# Mutating a minibinder against an NlpC/P60 protein

The target is an NlpC/P60 domain-containing protein from Microbacteriaceae, and the sequence here may be just one domain of it. Its binding site combines strands rich in nonpolar side chains with loops that offer prolines and exposed backbone.

Target sequence: MAGAGKLVPYGERQRGDLIFWGSAGDYYHVAIYLGNGQIIEAPNPNAPVRIHSIWGAPTGMVGRPSA

Starting binder, 89 residues: SKLVVKLIKQIIAEAIRMSPEEAKELFRKYFGDDEELEKEFMSYIEKKRKKYEEKGLSPNDVNGEYISPSGFSDRVKKKMEERAKKWLQ

Predicted structure:
Amino acid sequence: MAGAGKLVPYGERQRGDLIFWGSAGDYYHVAIYLGNGQIIEAPNPNAPVRIHSIWGAPTGMVGRPSA
Amino acid sequence: SKLVVKLIKQIIAEAIRMSPEEAKELFRKYFGDDEELEKEFMSYIEKKRKKYEEKGLSPNDVNGEYISPSGFSDRVKKKMEERAKKWLQ
């Protein structure tokens, strides 16, 4: 499980879920899902945030935060 | 780490786009039930939303915005980093 939440199949993603690239334990990128195939992300730590379509090949599971 | 900083910035940016009630729910999902931390987080979000309004922009127009956690106390920043790190493990 990534962090203090749960992993959910990518096809069940909801607004607020974490979209991951890479593999569990070795992610290289993360974004927050906004719905409608859109994400908010920072391309690098010093870049402005961007809103745009999901790109590349996200993992088959998303993270659903739950404190 | 680079992912920790990116995640925190993305959470802040998303929270700015939400109603106050939605932003509180987002905060609790990521950072847990901590009244003091939540209060500081919401104060920051409210300040940012005010700045957009002063510029004649919608808070929903955060695209292209530089978001920095530097406005939070060191204690709050450290706690946010600790929580974000868990999400990326």
């Amino acid at each position: 499980m990534a962090g203090a939440g749960k992993l959910v199949p990518y096809g069940e993603r909801q607004r607020g879920d974490l979209i991951f690239w890479g593999s569990a334990g070795d992610y290289y990128h993360v974004a927050i899902y906004l719905g409608n195939g859109q994400i908010i992300e920072a391309p690098n730590p010093n870049a402005p945030v961007r809103i745009h379509s999901i790109w590349g090949a996200p993992t088959g599971m998303v993270g659903r935060p739950s404190a | 780490s680079k992912l920790v900083v990116k995640l925190i910035k993305q959470i802040i940016a998303e929270a700015i786009r939400m109603s106050p009630e939605e932003a509180k729910e987002l905060f609790r999902k990521y950072f847990g039930d901590d009244e003091e931390l939540e209060k500081e987080f919401m104060s920051y979000i409210e300040k940012k939303r005010k700045k957009y309004e002063e510029k004649g922009l919608s808070p929903n127009d955060v695209n292209g915005e530089y978001i920095s956690p530097s406005g939070f106390s060191d204690r709050v920043k450290k706690k946010m980093e600790e929580r974000a790190k868990k999400w990326l493990q």

All structures and binding outcomes here come from computation, and none has been measured. Each candidate is made from the current lead, the best design so far, and its mutations carry forward only if it takes over that role.

## V5E

What does glutamate do at position 5 of the binder's helix 1? Computed binding stays about level, so the starting design remains the current lead. Glu5 rests against target Pro45 as valine did, suggesting that this contact tolerates a charged side chain.

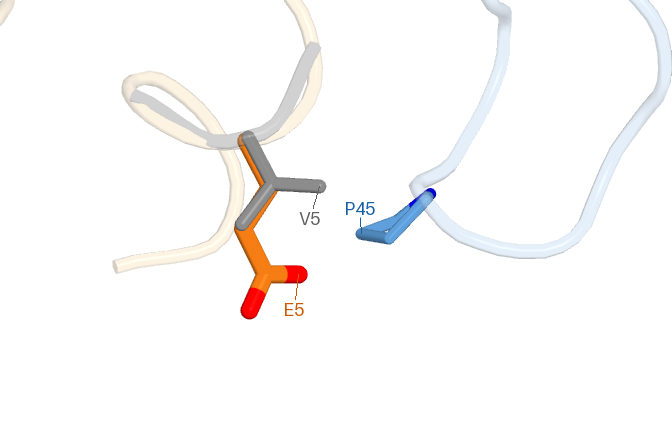
V5E beside target Pro45, with the old side chain in gray, the new one in orange and the target in blue. Throughout, dashed lines are the polar contacts of just the one model drawn; a bond that most other predictions lack is treated as absent in the text.

## E14Y

How does tyrosine fare in place of Glu14 in helix 1? Computed binding goes up, and this candidate becomes the current lead. Glutamate formed a salt bridge with target Arg15. Tyrosine instead hydrogen-bonds to Arg15 and the Gly16 backbone, and packs against both residues as well as target Ile32 and Leu34. Covering that nonpolar surface is plausibly worth more than the charge pair.

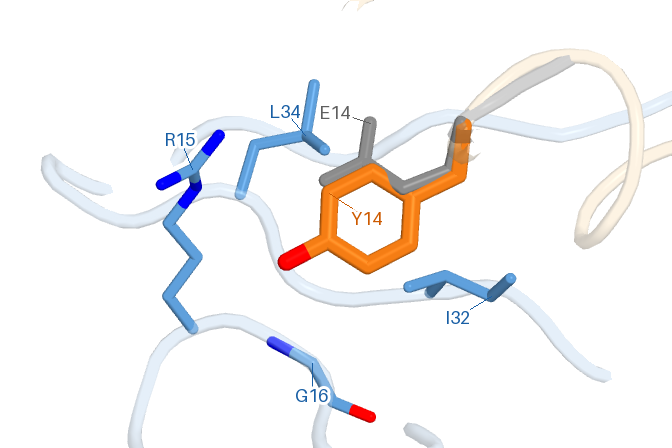
E14Y with target Arg15, Gly16, Ile32 and Leu34.

## L3Y/K9L

What happens when helix 1 takes both Tyr3 and Leu9? Computed binding goes down sharply, and the pair is dropped. In the current lead, Leu3 lies against target Tyr27, Tyr28 and His29, while Lys9 hydrogen-bonds to the backbone of target Pro45 and Ala47. The candidate cannot be placed reliably on the target, so its contacts are unknown, and neither mutation can be blamed alone.

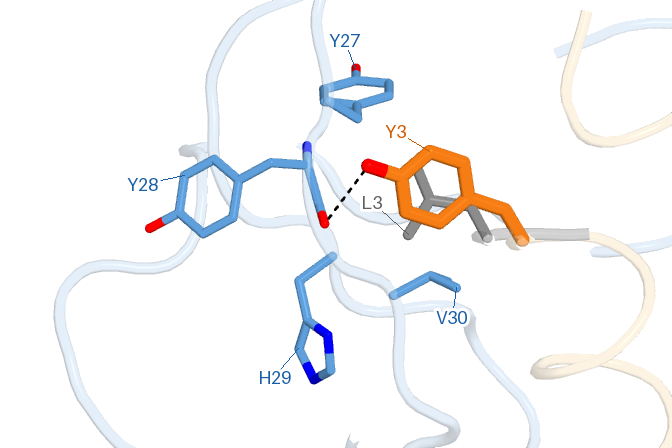
L3Y with target Tyr27, Tyr28, His29 and Val30.

## Y14D

How does aspartate compare with the binder's Tyr14? It sends computed binding down, so tyrosine stays. Asp14 restores the salt bridge to target Arg15 but gives up the contacts with Gly16, Ile32 and Leu34. Binder Arg17 also comes close to the like-charged Arg15. Both acids now trail tyrosine, which supports packing as the more useful role here.

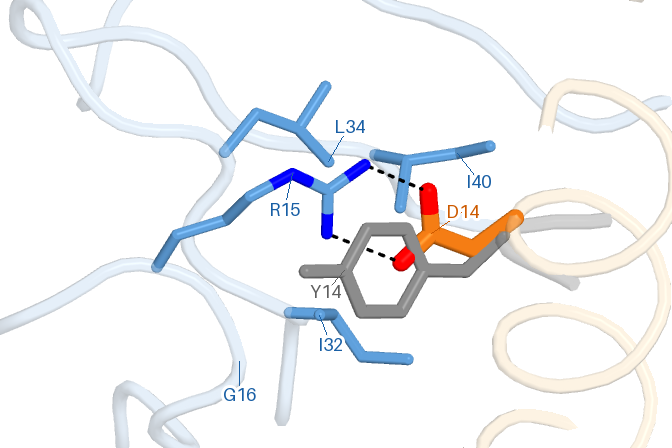
Y14D among target Arg15, Gly16, Ile32, Leu34 and Ile40.

## V62Y/R83I

What follows from tyrosine at loop position 62 and isoleucine at position 83 in helix 4? Computed binding hardly moves, and neither is kept. Val62 only grazed target Val49, while Arg83 touched target Gly3 and hydrogen-bonded to the Ser66 backbone. Neither replacement holds a lasting contact, though binder Lys86 now meets target Ala2. The old contacts may be dispensable, or their loss may be offset.

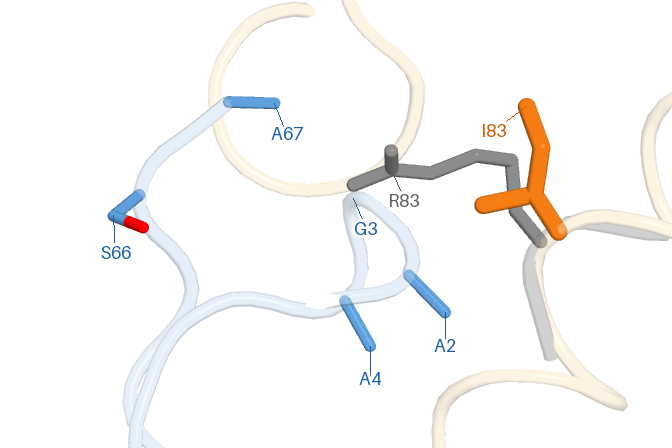
R83I with target Ala2, Gly3, Ala4, Ser66 and Ala67.

## L88V

What if Leu88 in helix 4 is shortened to valine? Computed binding goes down, and the current lead stands. Leucine sits against target Phe20 and Val30, whereas valine only brushes them and Tyr27. Valine is also nonpolar, so the likely shortfall is reach.

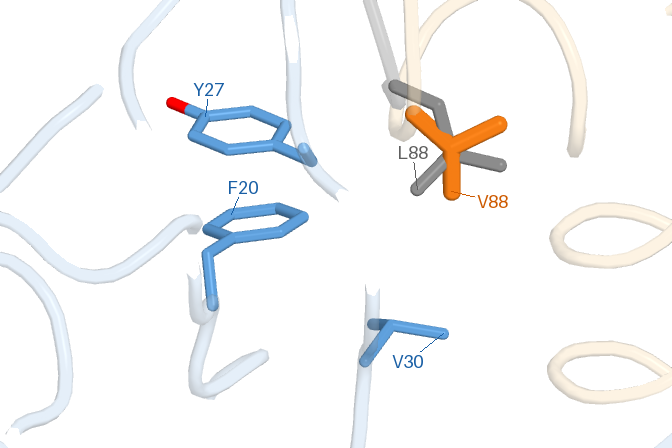
L88V facing target Phe20, Tyr27 and Val30.

## L88D

How does aspartate do at binder position 88? Computed binding goes down with this mutation too, so leucine remains. Asp88 leaves target Phe20 and Val30 and makes only glancing contact with Gly25 and Tyr27. A short, charged side chain seems poorly suited to a patch that leucine covers with hydrocarbon.

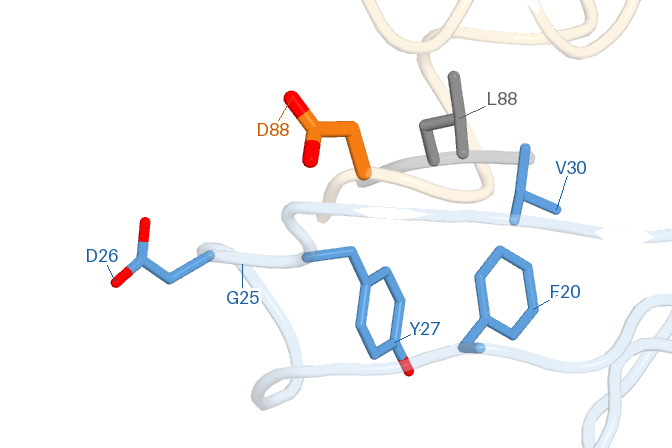
L88D with target Phe20, Gly25, Asp26, Tyr27 and Val30.

## I11L

What comes of swapping Ile11 in helix 1 for its isomer, leucine? The swap takes computed binding down and is discarded. Both side chains pack against target Ile32, although binder Trp87 loses its contact with target Pro65. Branching may affect how the helix seats, but the local contacts do not explain the drop.

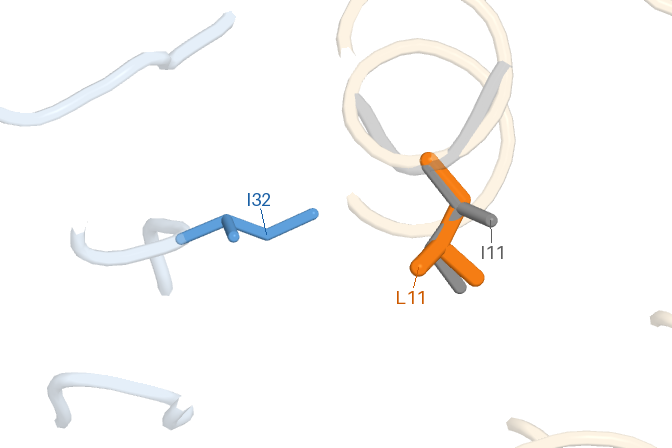
I11L beside target Ile32.

## I11S

What does serine do at binder position 11? Computed binding goes down, and isoleucine is retained. The small, polar serine scarcely reaches target Ile32, where isoleucine made steady contact. Together with the leucine result, this suggests that both size and shape matter here.

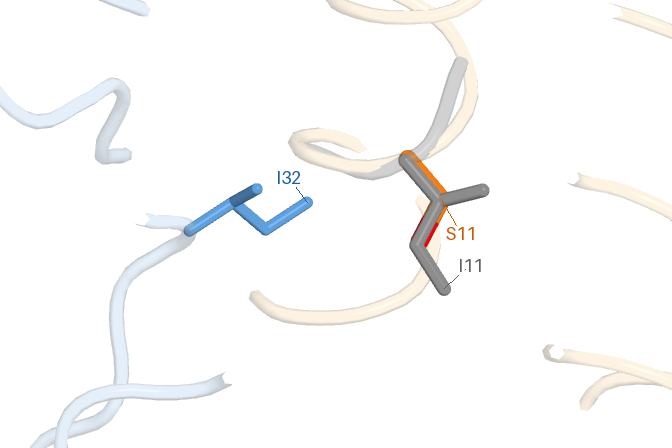
I11S beside target Ile32.

## K29I/Y66V

How does the binder respond to Ile29 in helix 2 together with Val66 in a loop? Computed binding probably goes down, and the current lead is unchanged. Ile29 still touches target Pro65 but lacks the backbone hydrogen bond that Lys29 made with target Ala67. Val66 keeps tyrosine's contact with target Pro48 and loses Ala47. Either loss could contribute.

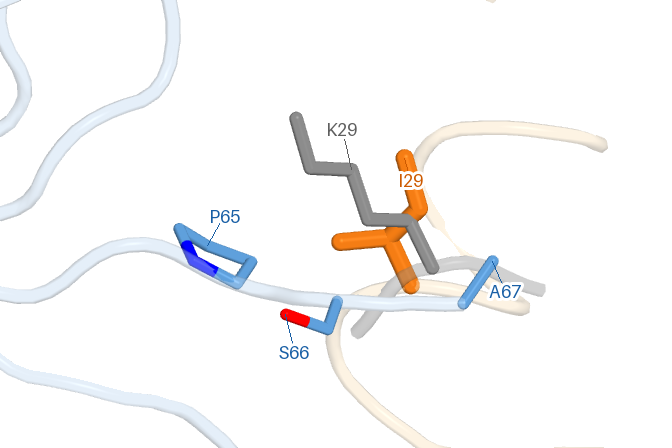
K29I with target Pro65, Ser66 and Ala67.

## Q10P

What is the effect of proline in place of Gln10 in helix 1? Computed binding is about the same, so glutamine stays. Its hydrogen bonds to the backbone of target Val30 and Ala42 vanish in the candidate, while proline keeps the packing against Ile32 and Glu41 and adds Ile40 and Ala42. Proline usually strains a helix, but the wider packing may compensate.

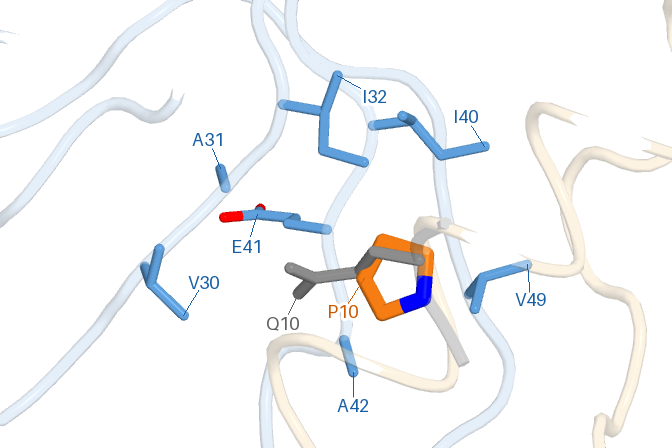
Q10P among target Val30, Ile32, Ile40, Glu41 and Ala42.

## R28V

What if Arg28 in helix 2 becomes valine? Computed binding goes down, and the mutation is set aside. Both residues only skim target Ala67, so the contacts leave this result unexplained. One possibility is that valine, which favors helices less than arginine does, unsettles the binder itself.

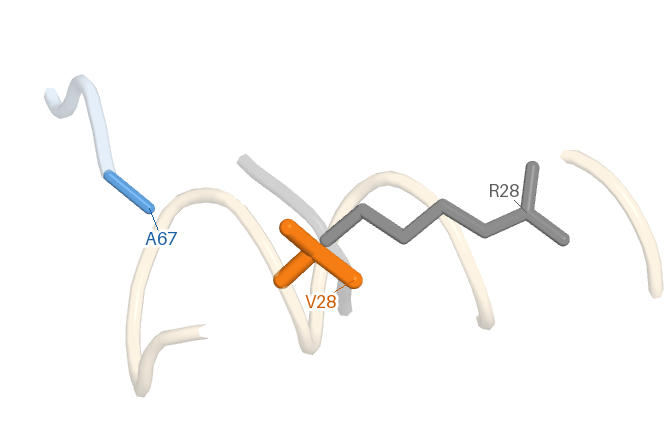
R28V near target Ala67.

## V62F

How does phenylalanine fare at the binder's loop position 62? Computed binding holds steady, and the current lead keeps valine. The ring settles against target Val49, which valine hardly reached. An added contact, then, need not bring a predicted gain.

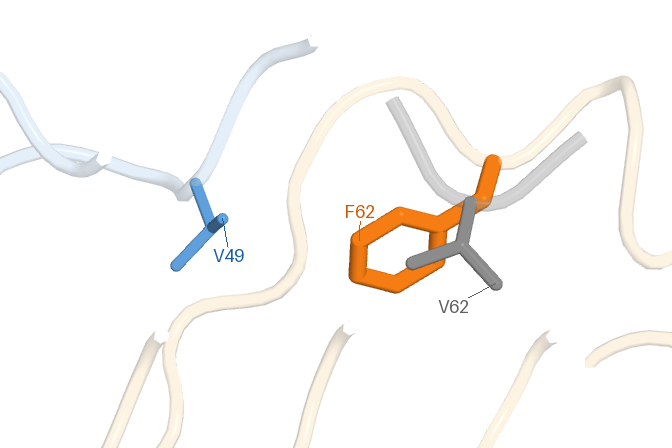
V62F next to target Val49.

## K9W

What happens with tryptophan in place of Lys9 in helix 1? Computed binding goes down, so lysine stays. Trp9 leans on target Pro45 but loses lysine's hydrogen bonds to that loop's backbone. Binder Lys2, Leu3 and Lys6 also lose contact with target Pro45, Tyr28 and Asn44, respectively. The bulky ring may be displacing the start of the helix.

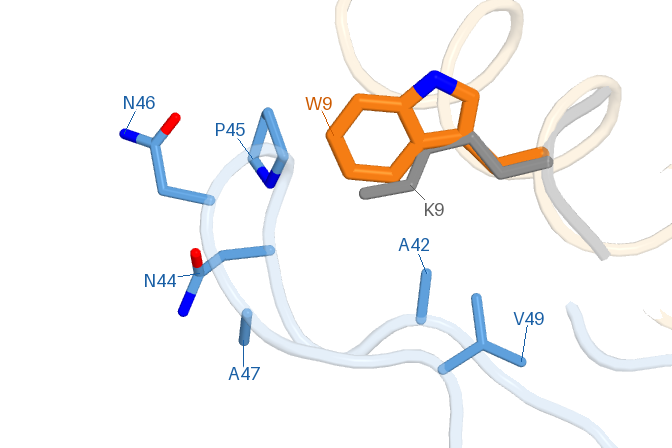
K9W with target Asn44, Pro45, Asn46 and Ala47.

## Y14H

How does histidine compare with tyrosine at binder position 14? With histidine, computed binding goes down, and the current lead holds. His14 still touches target Arg15, Ile32 and Leu34, but loses the Gly16 contacts and the hydrogen bond to Arg15. Its smaller, more polar ring probably covers the nonpolar patch less well.

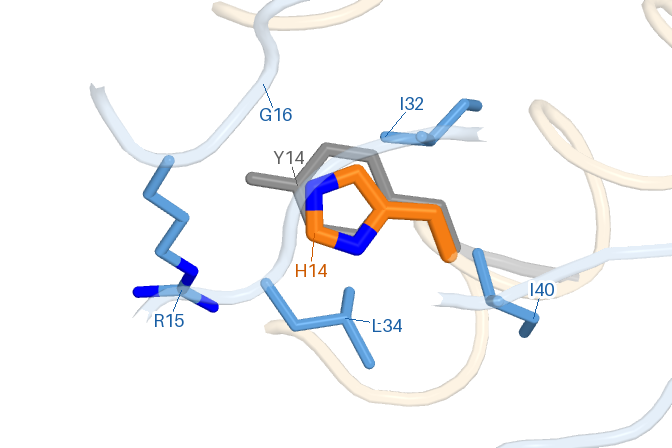
Y14H among target Arg15, Gly16, Ile32, Leu34 and Ile40.

## Y14L/Y30L

What if Tyr14 in helix 1 and Tyr30 in helix 2 both become leucine? Computed binding is essentially unchanged, and the pair is not adopted. The tyrosines' hydrogen bonds to the target disappear, yet Leu14 still packs against target Ile32 and Leu34, and Leu30 against target Pro65. Nonpolar contact may thus matter more than those bonds, although new contacts from binder Lys86 and Gln89 to target Ala2 and Met1 could mask a cost.

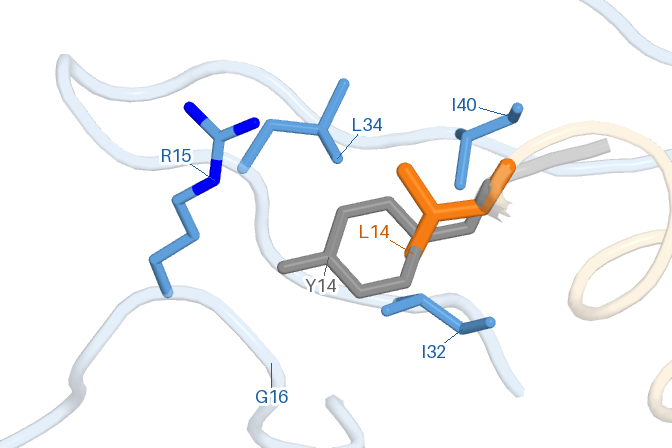
Y14L with target Arg15, Gly16, Ile32, Leu34 and Ile40.

## G64W

What does tryptophan do in place of Gly64 in the binder's loop? Computed binding goes up, making this candidate, which also carries E14Y, the current lead. Glycine made a backbone-to-backbone hydrogen bond with target Val49, whereas tryptophan lies against target Pro48. Aromatic rings pair well with proline, which may outweigh losing that bond and those from binder Lys9 and Asn63 to target Ala47 and Ile51.

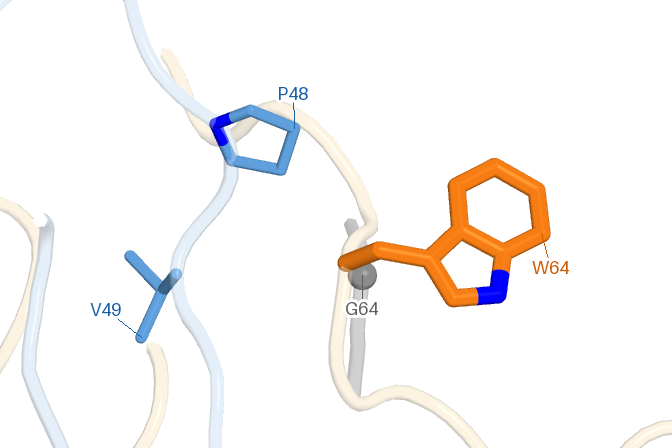
G64W beside target Pro48 and Val49.

## L3H

How does histidine do in place of Leu3 in helix 1? It brings computed binding down and is left behind. Leucine spanned target Tyr27, Tyr28 and His29. Histidine hydrogen-bonds to the Tyr27 backbone but packs only against Tyr28, and binder Leu88 loses target Phe20. The new bond apparently does not repay the lost packing.

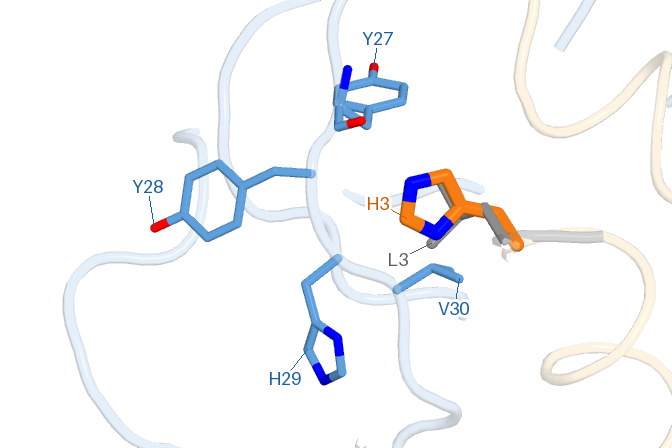
L3H with target Tyr27, Tyr28, His29 and Val30.

## K6Q/K86L

What results from Gln6 in helix 1 combined with Leu86 in helix 4? Computed binding goes up, and both mutations join the current lead. Lys6 hydrogen-bonded to target His29. Glutamine bonds to the target's Ala42 backbone instead, still touching Ala42 and Asn44 but no longer Pro45. Leu86 meets target Ala2 and Ala4 as lysine did, now without a charge beside these nonpolar residues. Either change could explain the gain, since neither is tested alone.

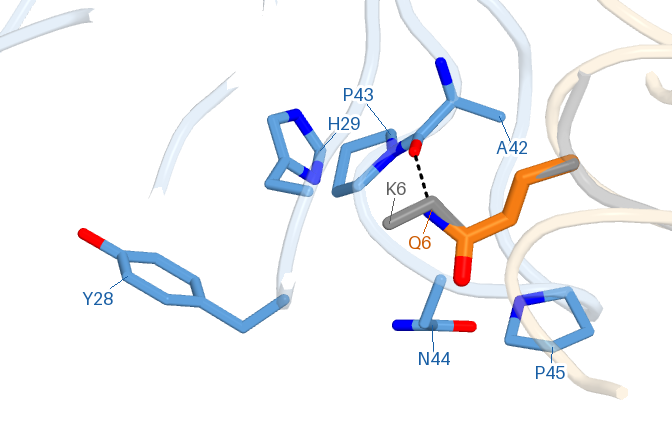
K6Q with target His29, Ala42, Asn44 and Pro45.

## E14Y/G64W/K6Q/K86L together

The best design overall carries these four mutations. Its computed binding is far above that of the start, and its interface is predicted with confidence.

Final sequence: SKLVVQLIKQIIAYAIRMSPEEAKELFRKYFGDDEELEKEFMSYIEKKRKKYEEKGLSPNDVNWEYISPSGFSDRVKKKMEERAKLWLQ

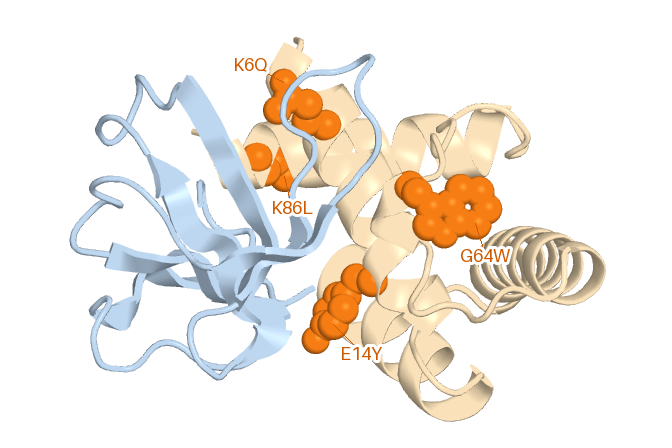
The whole final complex, with the target in pale blue, the binder in pale orange and the side chains that differ from the start as orange spheres.

## What this target wants from a binder

The predictions favor well-fitted nonpolar side chains along helix 1 and at the end of helix 4. Binder Leu3 covers target Tyr27, Tyr28 and His29, binder Ile11 meets target Ile32, and binder Leu88 reaches target Phe20 and Val30. Position 14 favors a side chain that covers target Ile32 and Leu34: tyrosine, or perhaps leucine, which is tested only alongside Y30L. Binder Leu7 and Trp87 also pack into the final interface, though neither is varied.

Along the target loop from Ala42 to Pro45, the favored design hydrogen-bonds to backbone through binder Gln6, Lys9 and Gln10, although proline is tolerated at position 10. Gln6 and Leu86 are supported as a pair. Tryptophan is preferred to glycine at binder position 64, but its contact with target Pro48 is not evident in the final complex, so the reason remains uncertain.

The predictions argue against acids or histidine at binder position 14, valine or aspartate at 88, leucine or serine at 11, histidine at 3, tryptophan at 9, valine at 28 and, above all, the L3Y/K9L pair. Positions 5 and 62 accept the replacements tried with little change in computed binding.